Side-chain replacements in a minibinder against a fungal histidine phosphotransfer protein

A phenylalanine on a helix near the amino terminus was the most distinctive residue of the binding site on the target, a fungal histidine phosphotransfer protein. Four side chains from the first helix of a 67-residue minibinder gathered around it in the starting model. All structures and binding effects described here were predicted by computation, and none was measured in a laboratory.

The target sequence was: MDDEDDHEFSHSIVLDYFKQAETTFEDMDIALEAKNLRELSRLGHFLKGSSAAIGLRKVKATCEKIQNIGNCKDGENVLTVKDALSRIIPLLPQVKAEYFEAEEYLKTFYEEQEGR

The starting binder sequence was: QSLYNLTREEAAEYYEKFKRAFRELKKAEKSGDEEKAKELRQEVDDYYTALVNYFANNDDSDFFLLQ

Backbone model:
Amino acid sequence: MDDEDDHEFSHSIVLDYFKQAETTFEDMDIALEAKNLRELSRLGHFLKGSSAAIGLRKVKATCEKIQNIGNCKDGENVLTVKDALSRIIPLLPQVKAEYFEAEEYLKTFYEEQEGR
Amino acid sequence: QSLYNLTREEAAEYYEKFKRAFRELKKAEKSGDEEKAKELRQEVDDYYTALVNYFANNDDSDFFLLQ
Repeated sequence: MDDEDDHEFSHSIVLDYFKQAETTFEDMDIALEAKNLRELSRLGHFLKGSSAAIGLRKVKATCEKIQNIGNCKDGENVLTVKDALSRIIPLLPQVKAEYFEAEEYLKTFYEEQEGR
Repeated sequence: QSLYNLTREEAAEYYEKFKRAFRELKKAEKSGDEEKAKELRQEVDDYYTALVNYFANNDDSDFFLLQ
């Protein structure tokens, strides 16, 4: 297995992930403004999986909370819509901060290939 | 649309297929074969979606798409 092939492949995965994450955060902001818990849950599930696939554990964990709370669940507890929305509000800036830390790390790792 | 509940062994097989499809996509893009590249992009996206769903549904800290 050639290192050049692996770096090009993994770099492409990461670049696609950056595009998907940025779109997902925009959609989460829209969904929260619209009080659309079902959409917040769907978006959380998607970003949870894509973050897990590249090993971003903090982003994955916060996306899981968003997914479950968007489905009006917190562990065994069932949430009202009002309670679920109030709990998601602080999670959006949290997951974005975790993402930006990961983004900075990954861009530095690939800098020789991207110059970004 | 998920490929439902891959096992870890199936996810590893899908990852190898994903890598192979990605390499074929890069060849098609380099050669300017836009129709082939479009078909391969769909195949790459399908494998990626299946792998993302595996990771969304399974807590597998020892398996990642990055090496």

That phenylalanine was target F9. The binder's second helix lay against target Q20 and the stretch from H45 to A53, and its closing loop ran past target K60 and back towards I13. Each round made one replacement in the parent, the best design up to that point.

In round 1, the complex with the binder bearing L65A was predicted to be looser than with the parent. In the closing loop, L65 had rested against target I13 and A53 and shared a backbone hydrogen bond with A53. Alanine held no lasting contact, and binder F55, F64 and L66 also lost contacts, suggesting that the leucine anchored the loop.

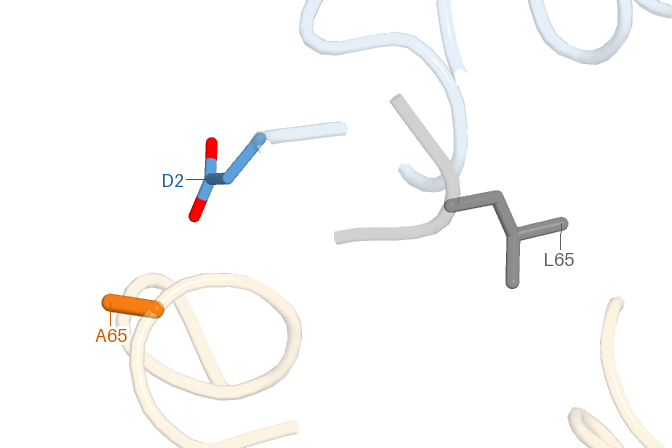
L65A near target D2, with the old binder laid onto the new pose, the old side chain in gray, the new one in orange and the target residue in blue. The close-ups each come from a single predicted structure, whose polar contacts are dashed; the text goes by what most predictions agree on, which may be fewer bonds.

Round 2 examined K19L, and the result was a loss of predicted binding. Both residues lay against target F9 from the first helix, although binder L65 lost touch with target I13. A more hydrophobic neighbour for F9 was evidently not enough to help.

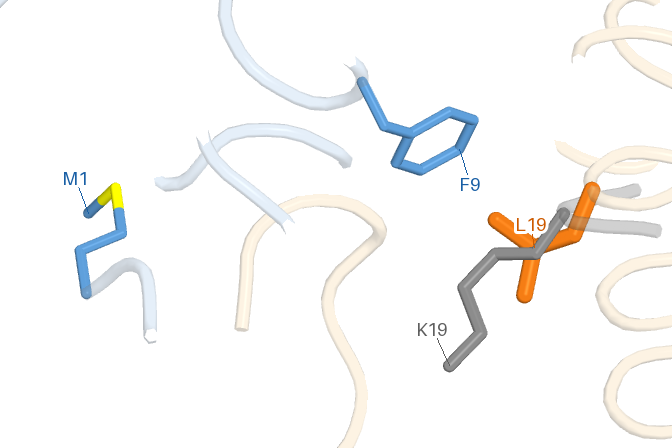
K19L with target M1 and F9.

The Y48V variant of round 3 appeared in the model to bind far less strongly than the parent. From the second helix, Y48 had both leaned on target Q20 and hydrogen-bonded to it. Valine is short and has no polar group, which may explain the loss, but the variant could not be placed reliably on the target.

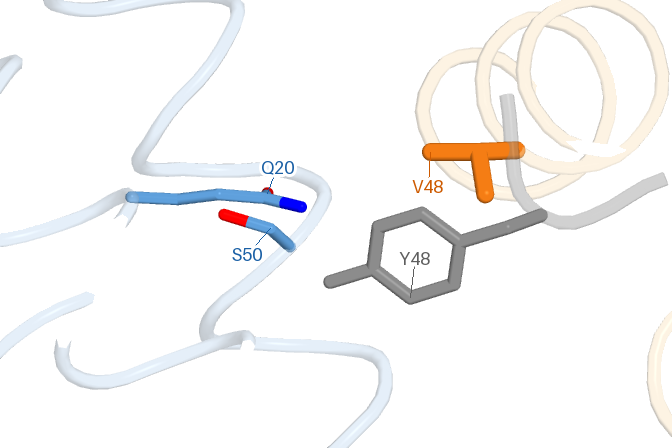
Y48V with target Q20 and S50.

With A56Y, in round 4, the complex was predicted to be much looser. A56, in the second helix, had sat against target H45 and made a backbone hydrogen bond to target K48. No dependable pose emerged for the variant, so it could only be inferred that this close approach left no room for a tyrosine.

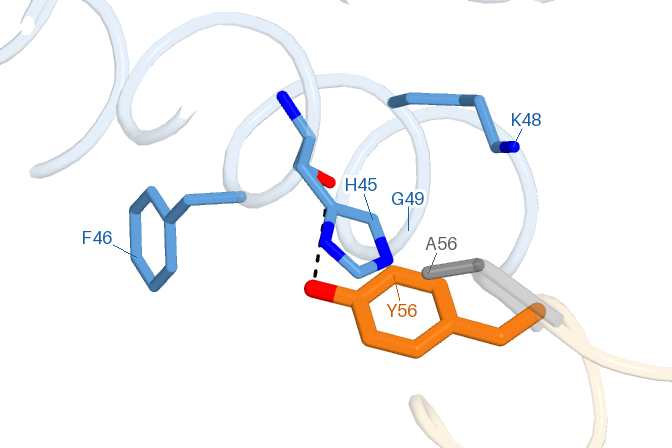
A56Y with target H45, F46, K48 and G49.

Round 5 tested Y48N and returned a loss in computed binding. Asparagine only grazed target Q20, and the hydrogen bond was gone. A polar group on so short a side chain apparently lacked the reach of tyrosine.

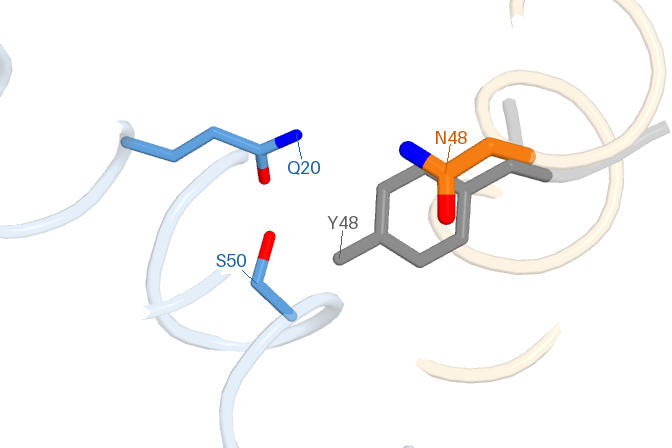
Y48N with target Q20 and S50.

In round 6, the L66E variant was expected to bind less strongly than the parent. L66 had nestled among target S10, I13, V14 and I54, whereas glutamate found no stable partner. Binder L65 also lost its backbone hydrogen bond and its contact with target I13, and binder F64 shifted from target G55 to A53. A charge probably suited this largely nonpolar patch poorly, unsettling the loop.

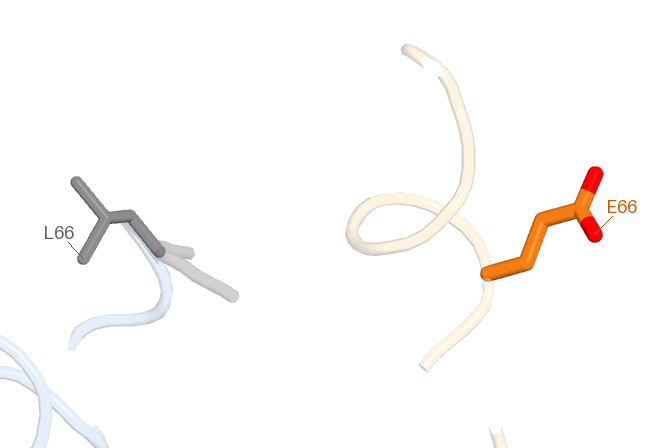
L66E with the old binder laid onto the new pose and no target residue close enough to draw.

The complex bearing D62E, in round 7, was predicted to be about as tight as the parent's. Neither acid engaged the target steadily from this loop position, so the extra methylene seemed to matter little, even though binder L65 lost its contact with target I13. The parent was retained.

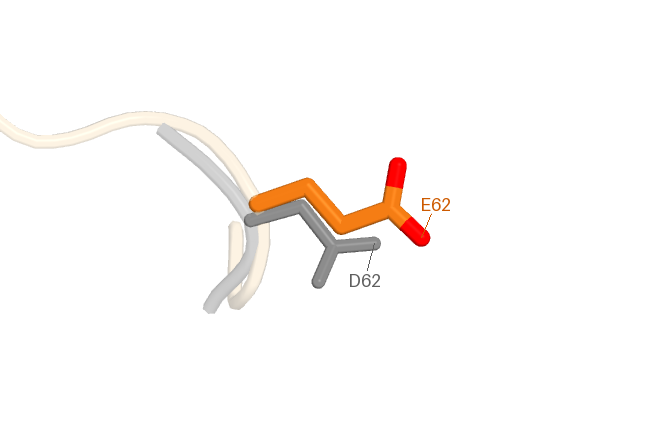
D62E, with no target residue close enough to draw.

For F55G, in round 8, the result was a large loss of predicted binding. From the second helix, F55 had covered target G49, A52 and A53, small residues that let a ring approach closely. Glycine merely brushed G49 and A52, and its flexibility may also have weakened the binder's helix.

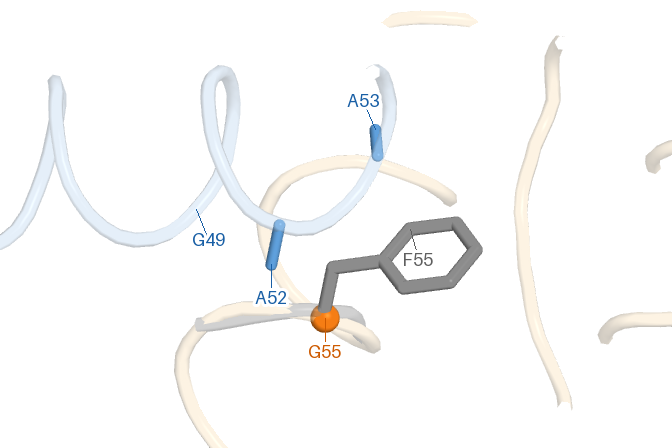
F55G with target G49, A52 and A53.

The N57H variant of round 9 seemed, as modelled, to bind less strongly. At the end of the second helix, a hydrogen bond to target H45 gave way to simple contact between the two histidines, and binder L65 parted from target I13. Packing apparently did not compensate for the polar interaction.

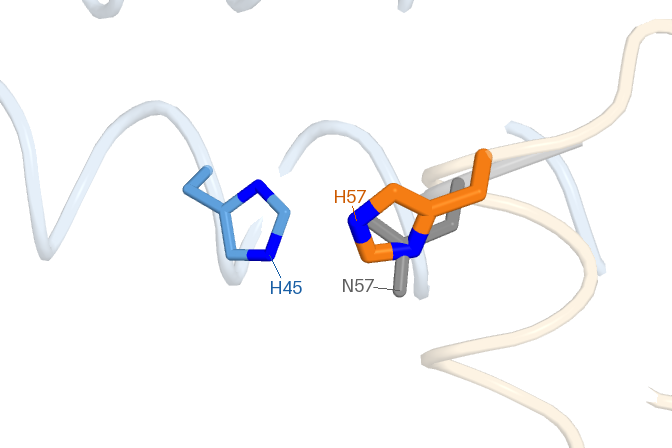
N57H with target H45.

In round 10, F18W gave a complex predicted to be looser than the parent's. Tryptophan still met target F9 and I13 from the first helix, but binder L65 no longer reached I13. The larger ring may have crowded this corner, although the same contact had been lost without penalty with D62E.

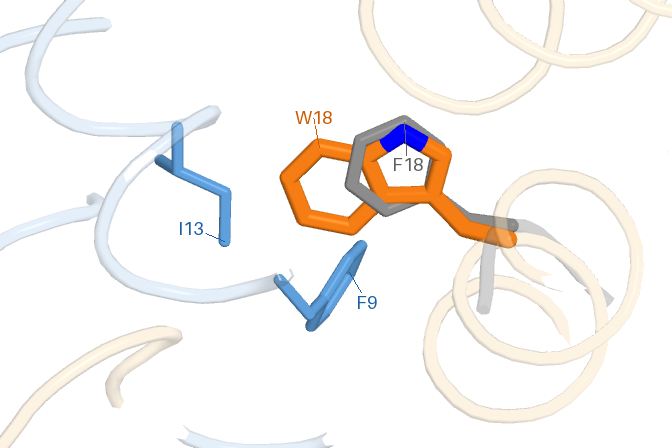
F18W with target F9 and I13.

Round 11 examined L66K, and computed binding fell. Lysine kept none of the leucine's contacts, binder F64 left target G55, and binder L65 lost both target I13 and its backbone hydrogen bond to A53. Since either charge disturbed the loop, the likely requirement here was a hydrophobic side chain.

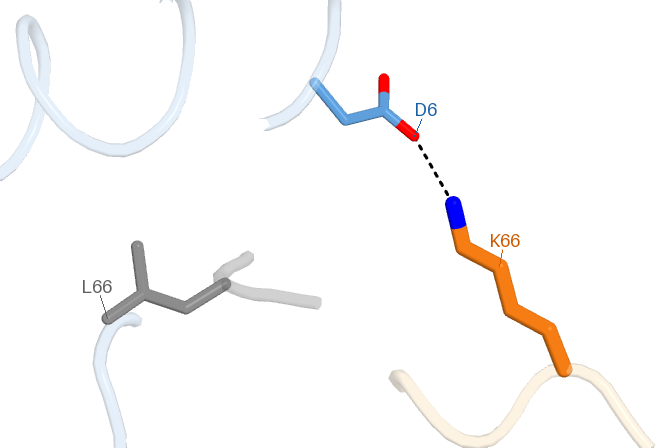
L66K near target D6, with the old binder laid onto the new pose.

The F64A variant of round 12 was predicted to bind less strongly than the parent. The loop phenylalanine had lain against target G55, while alanine scarcely reached target A53, and binder L65 again lost target I13. A methyl group was perhaps too small to hold this part of the loop against the surface.

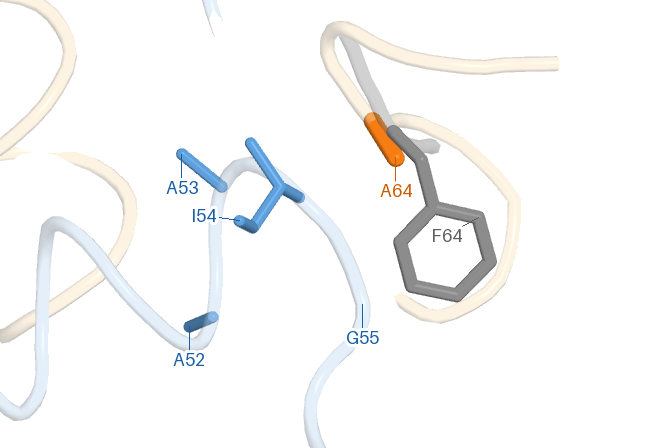
F64A with target A52, A53, I54 and G55.

With Y48L, in round 13, the modelled complex was far looser. Leucine lost both interactions with target Q20 and made only a glancing contact with target D16. As with valine, aliphatic bulk seemed a poor match for this polar part of the site.

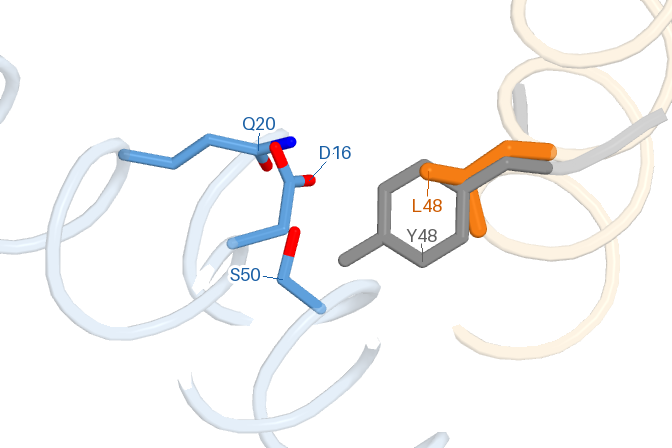
Y48L with target D16, Q20 and S50.

Round 14 tested D59L, with a large loss of predicted binding. The loop aspartate had formed a salt bridge with target K60, which leucine could only lie against. The hydrogen bond to target H45 also passed from binder N57 to binder N53. Removal of the charge pair was the most plausible cause of the loss.

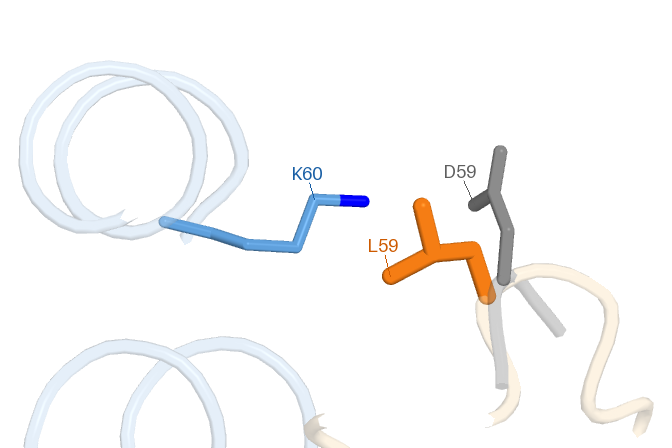
D59L with target K60.

In round 15, the Y48F variant appeared in the calculations to bind less strongly. The ring still rested on target Q20, but the hydrogen bond disappeared with the hydroxyl. The penalty was smaller than for valine or leucine, suggesting that ring and hydroxyl each contributed; asparagine's similarly smaller penalty may have reflected its polarity. The starting design was still the parent.

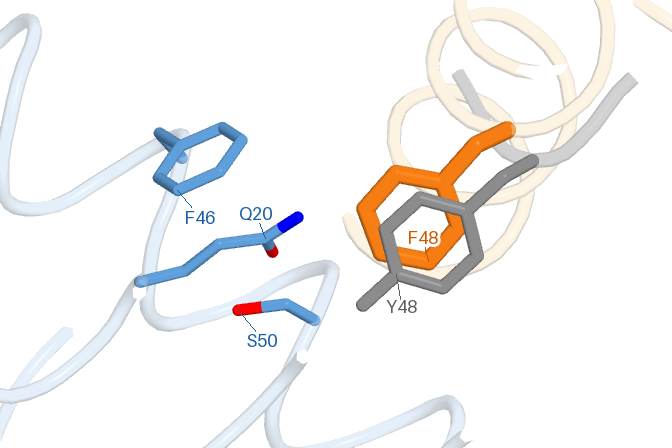
Y48F with target Q20, F46 and S50.

In round 16, the complex bearing F18M was predicted to be tighter than the parent's. Methionine preserved the contacts with target F9 and I13, and the only new feature, binder D45 approaching the like-charged target D16, would ordinarily be unfavourable. The contacts therefore did not explain the gain, though a flexible chain may have fitted better than either ring. This variant became the parent.

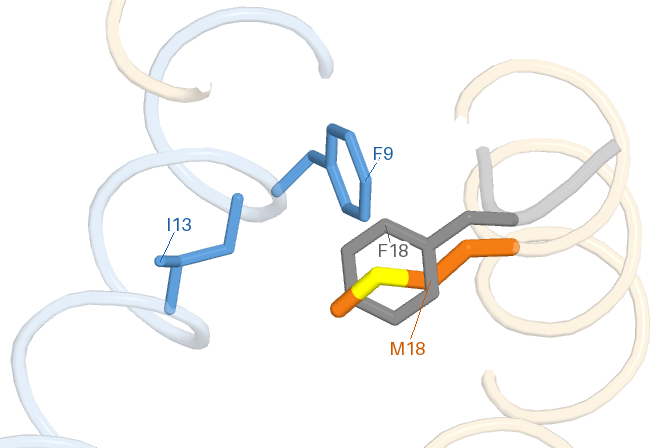
F18M with target F9 and I13.

Round 17 examined Y15K, and the result was a gain in predicted binding. Y15 had touched target F9 from the first helix, whereas lysine made no persistent contact with the target. The tyrosine thus seemed dispensable, but the contacts gave no reason why lysine was preferred. Y15K was carried forward with F18M.

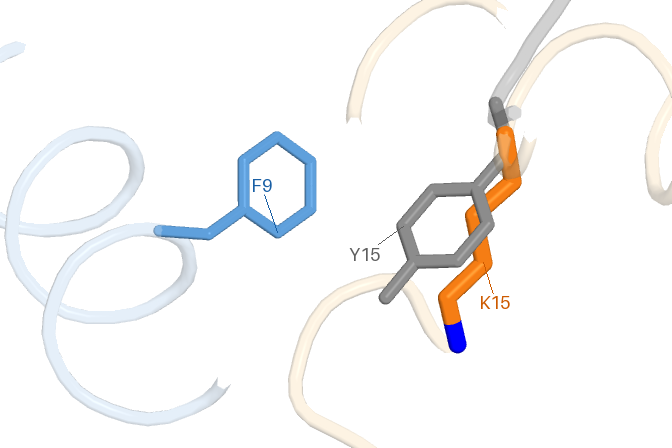
Y15K with target F9.

The F64N variant of round 18 was expected to bind more strongly than the parent. Asparagine settled against target I54 instead of G55, while binder L66 gave up target I13. Taken with the alanine result, this suggested that the position needed some reach but no aromatic ring. F64N was added to the parent.

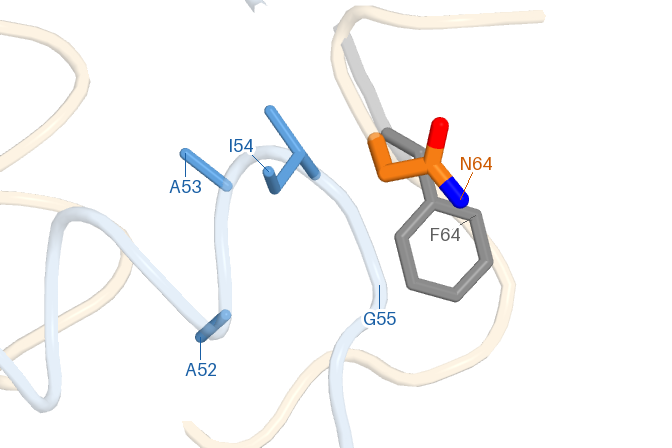
F64N with target A52, A53, I54 and G55.

With F55L, in round 19, the complex was predicted to be about as tight as the parent's. Leucine retained target A52 and A53 but not G49, and binder N64 moved from target I54 to A53. Unlike glycine, it apparently supplied enough hydrophobic bulk to stand in for the ring. The replacement was not kept.

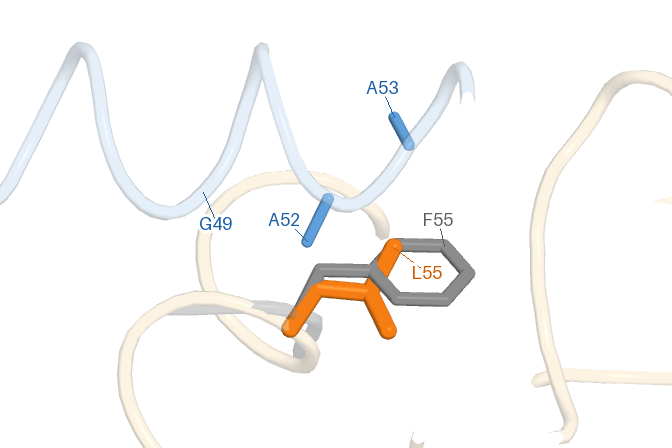
F55L with target G49, A52 and A53.

The best design overall carried Y15K, F18M and F64N, and its sequence was: QSLYNLTREEAAEYKEKMKRAFRELKKAEKSGDEEKAKELRQEVDDYYTALVNYFANNDDSDFNLLQ

It was predicted to bind far better than the starting design, and its interface was modelled with confidence. In that model, binder K19 also formed a salt bridge with target D6, and binder F22 and K26 lay against target E8, although these contacts could not be assigned to any one replacement.

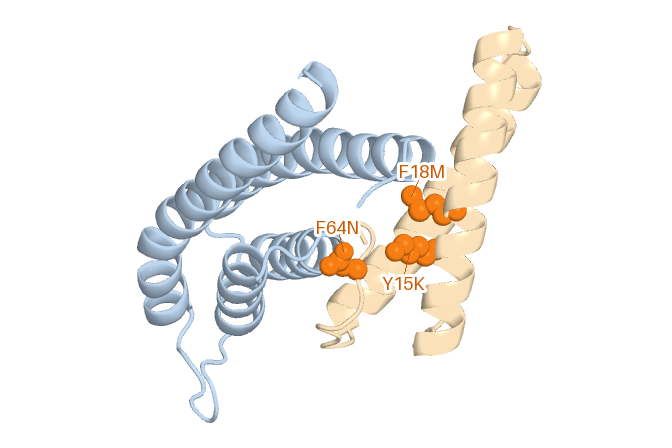
The whole final complex, with the target in pale blue, the binder in pale orange and the side chains that differ from the start as orange spheres.

Taken together, the predictions favoured a binder with specific polar partners for this target: tyrosine at position 48 for target Q20, aspartate at 59 for target K60 and asparagine at 57 for target H45. They also favoured phenylalanine or leucine at 55 over target A52 and A53, a small alanine at 56, and leucines at 65 and 66 to hold the loop on the nonpolar patch around target I13, V14 and I54. Near target F9, the preferred binder residues were methionine at 18 and lysines at 15 and 19, while asparagine served best at 64 in the loop. The changes most strongly disfavoured were aliphatic residues at 48, glycine at 55, a bulky ring at 56 and leucine in place of the acid at 59, followed by changes such as a charge at 66, alanine at 64 or 65 and a larger ring at 18.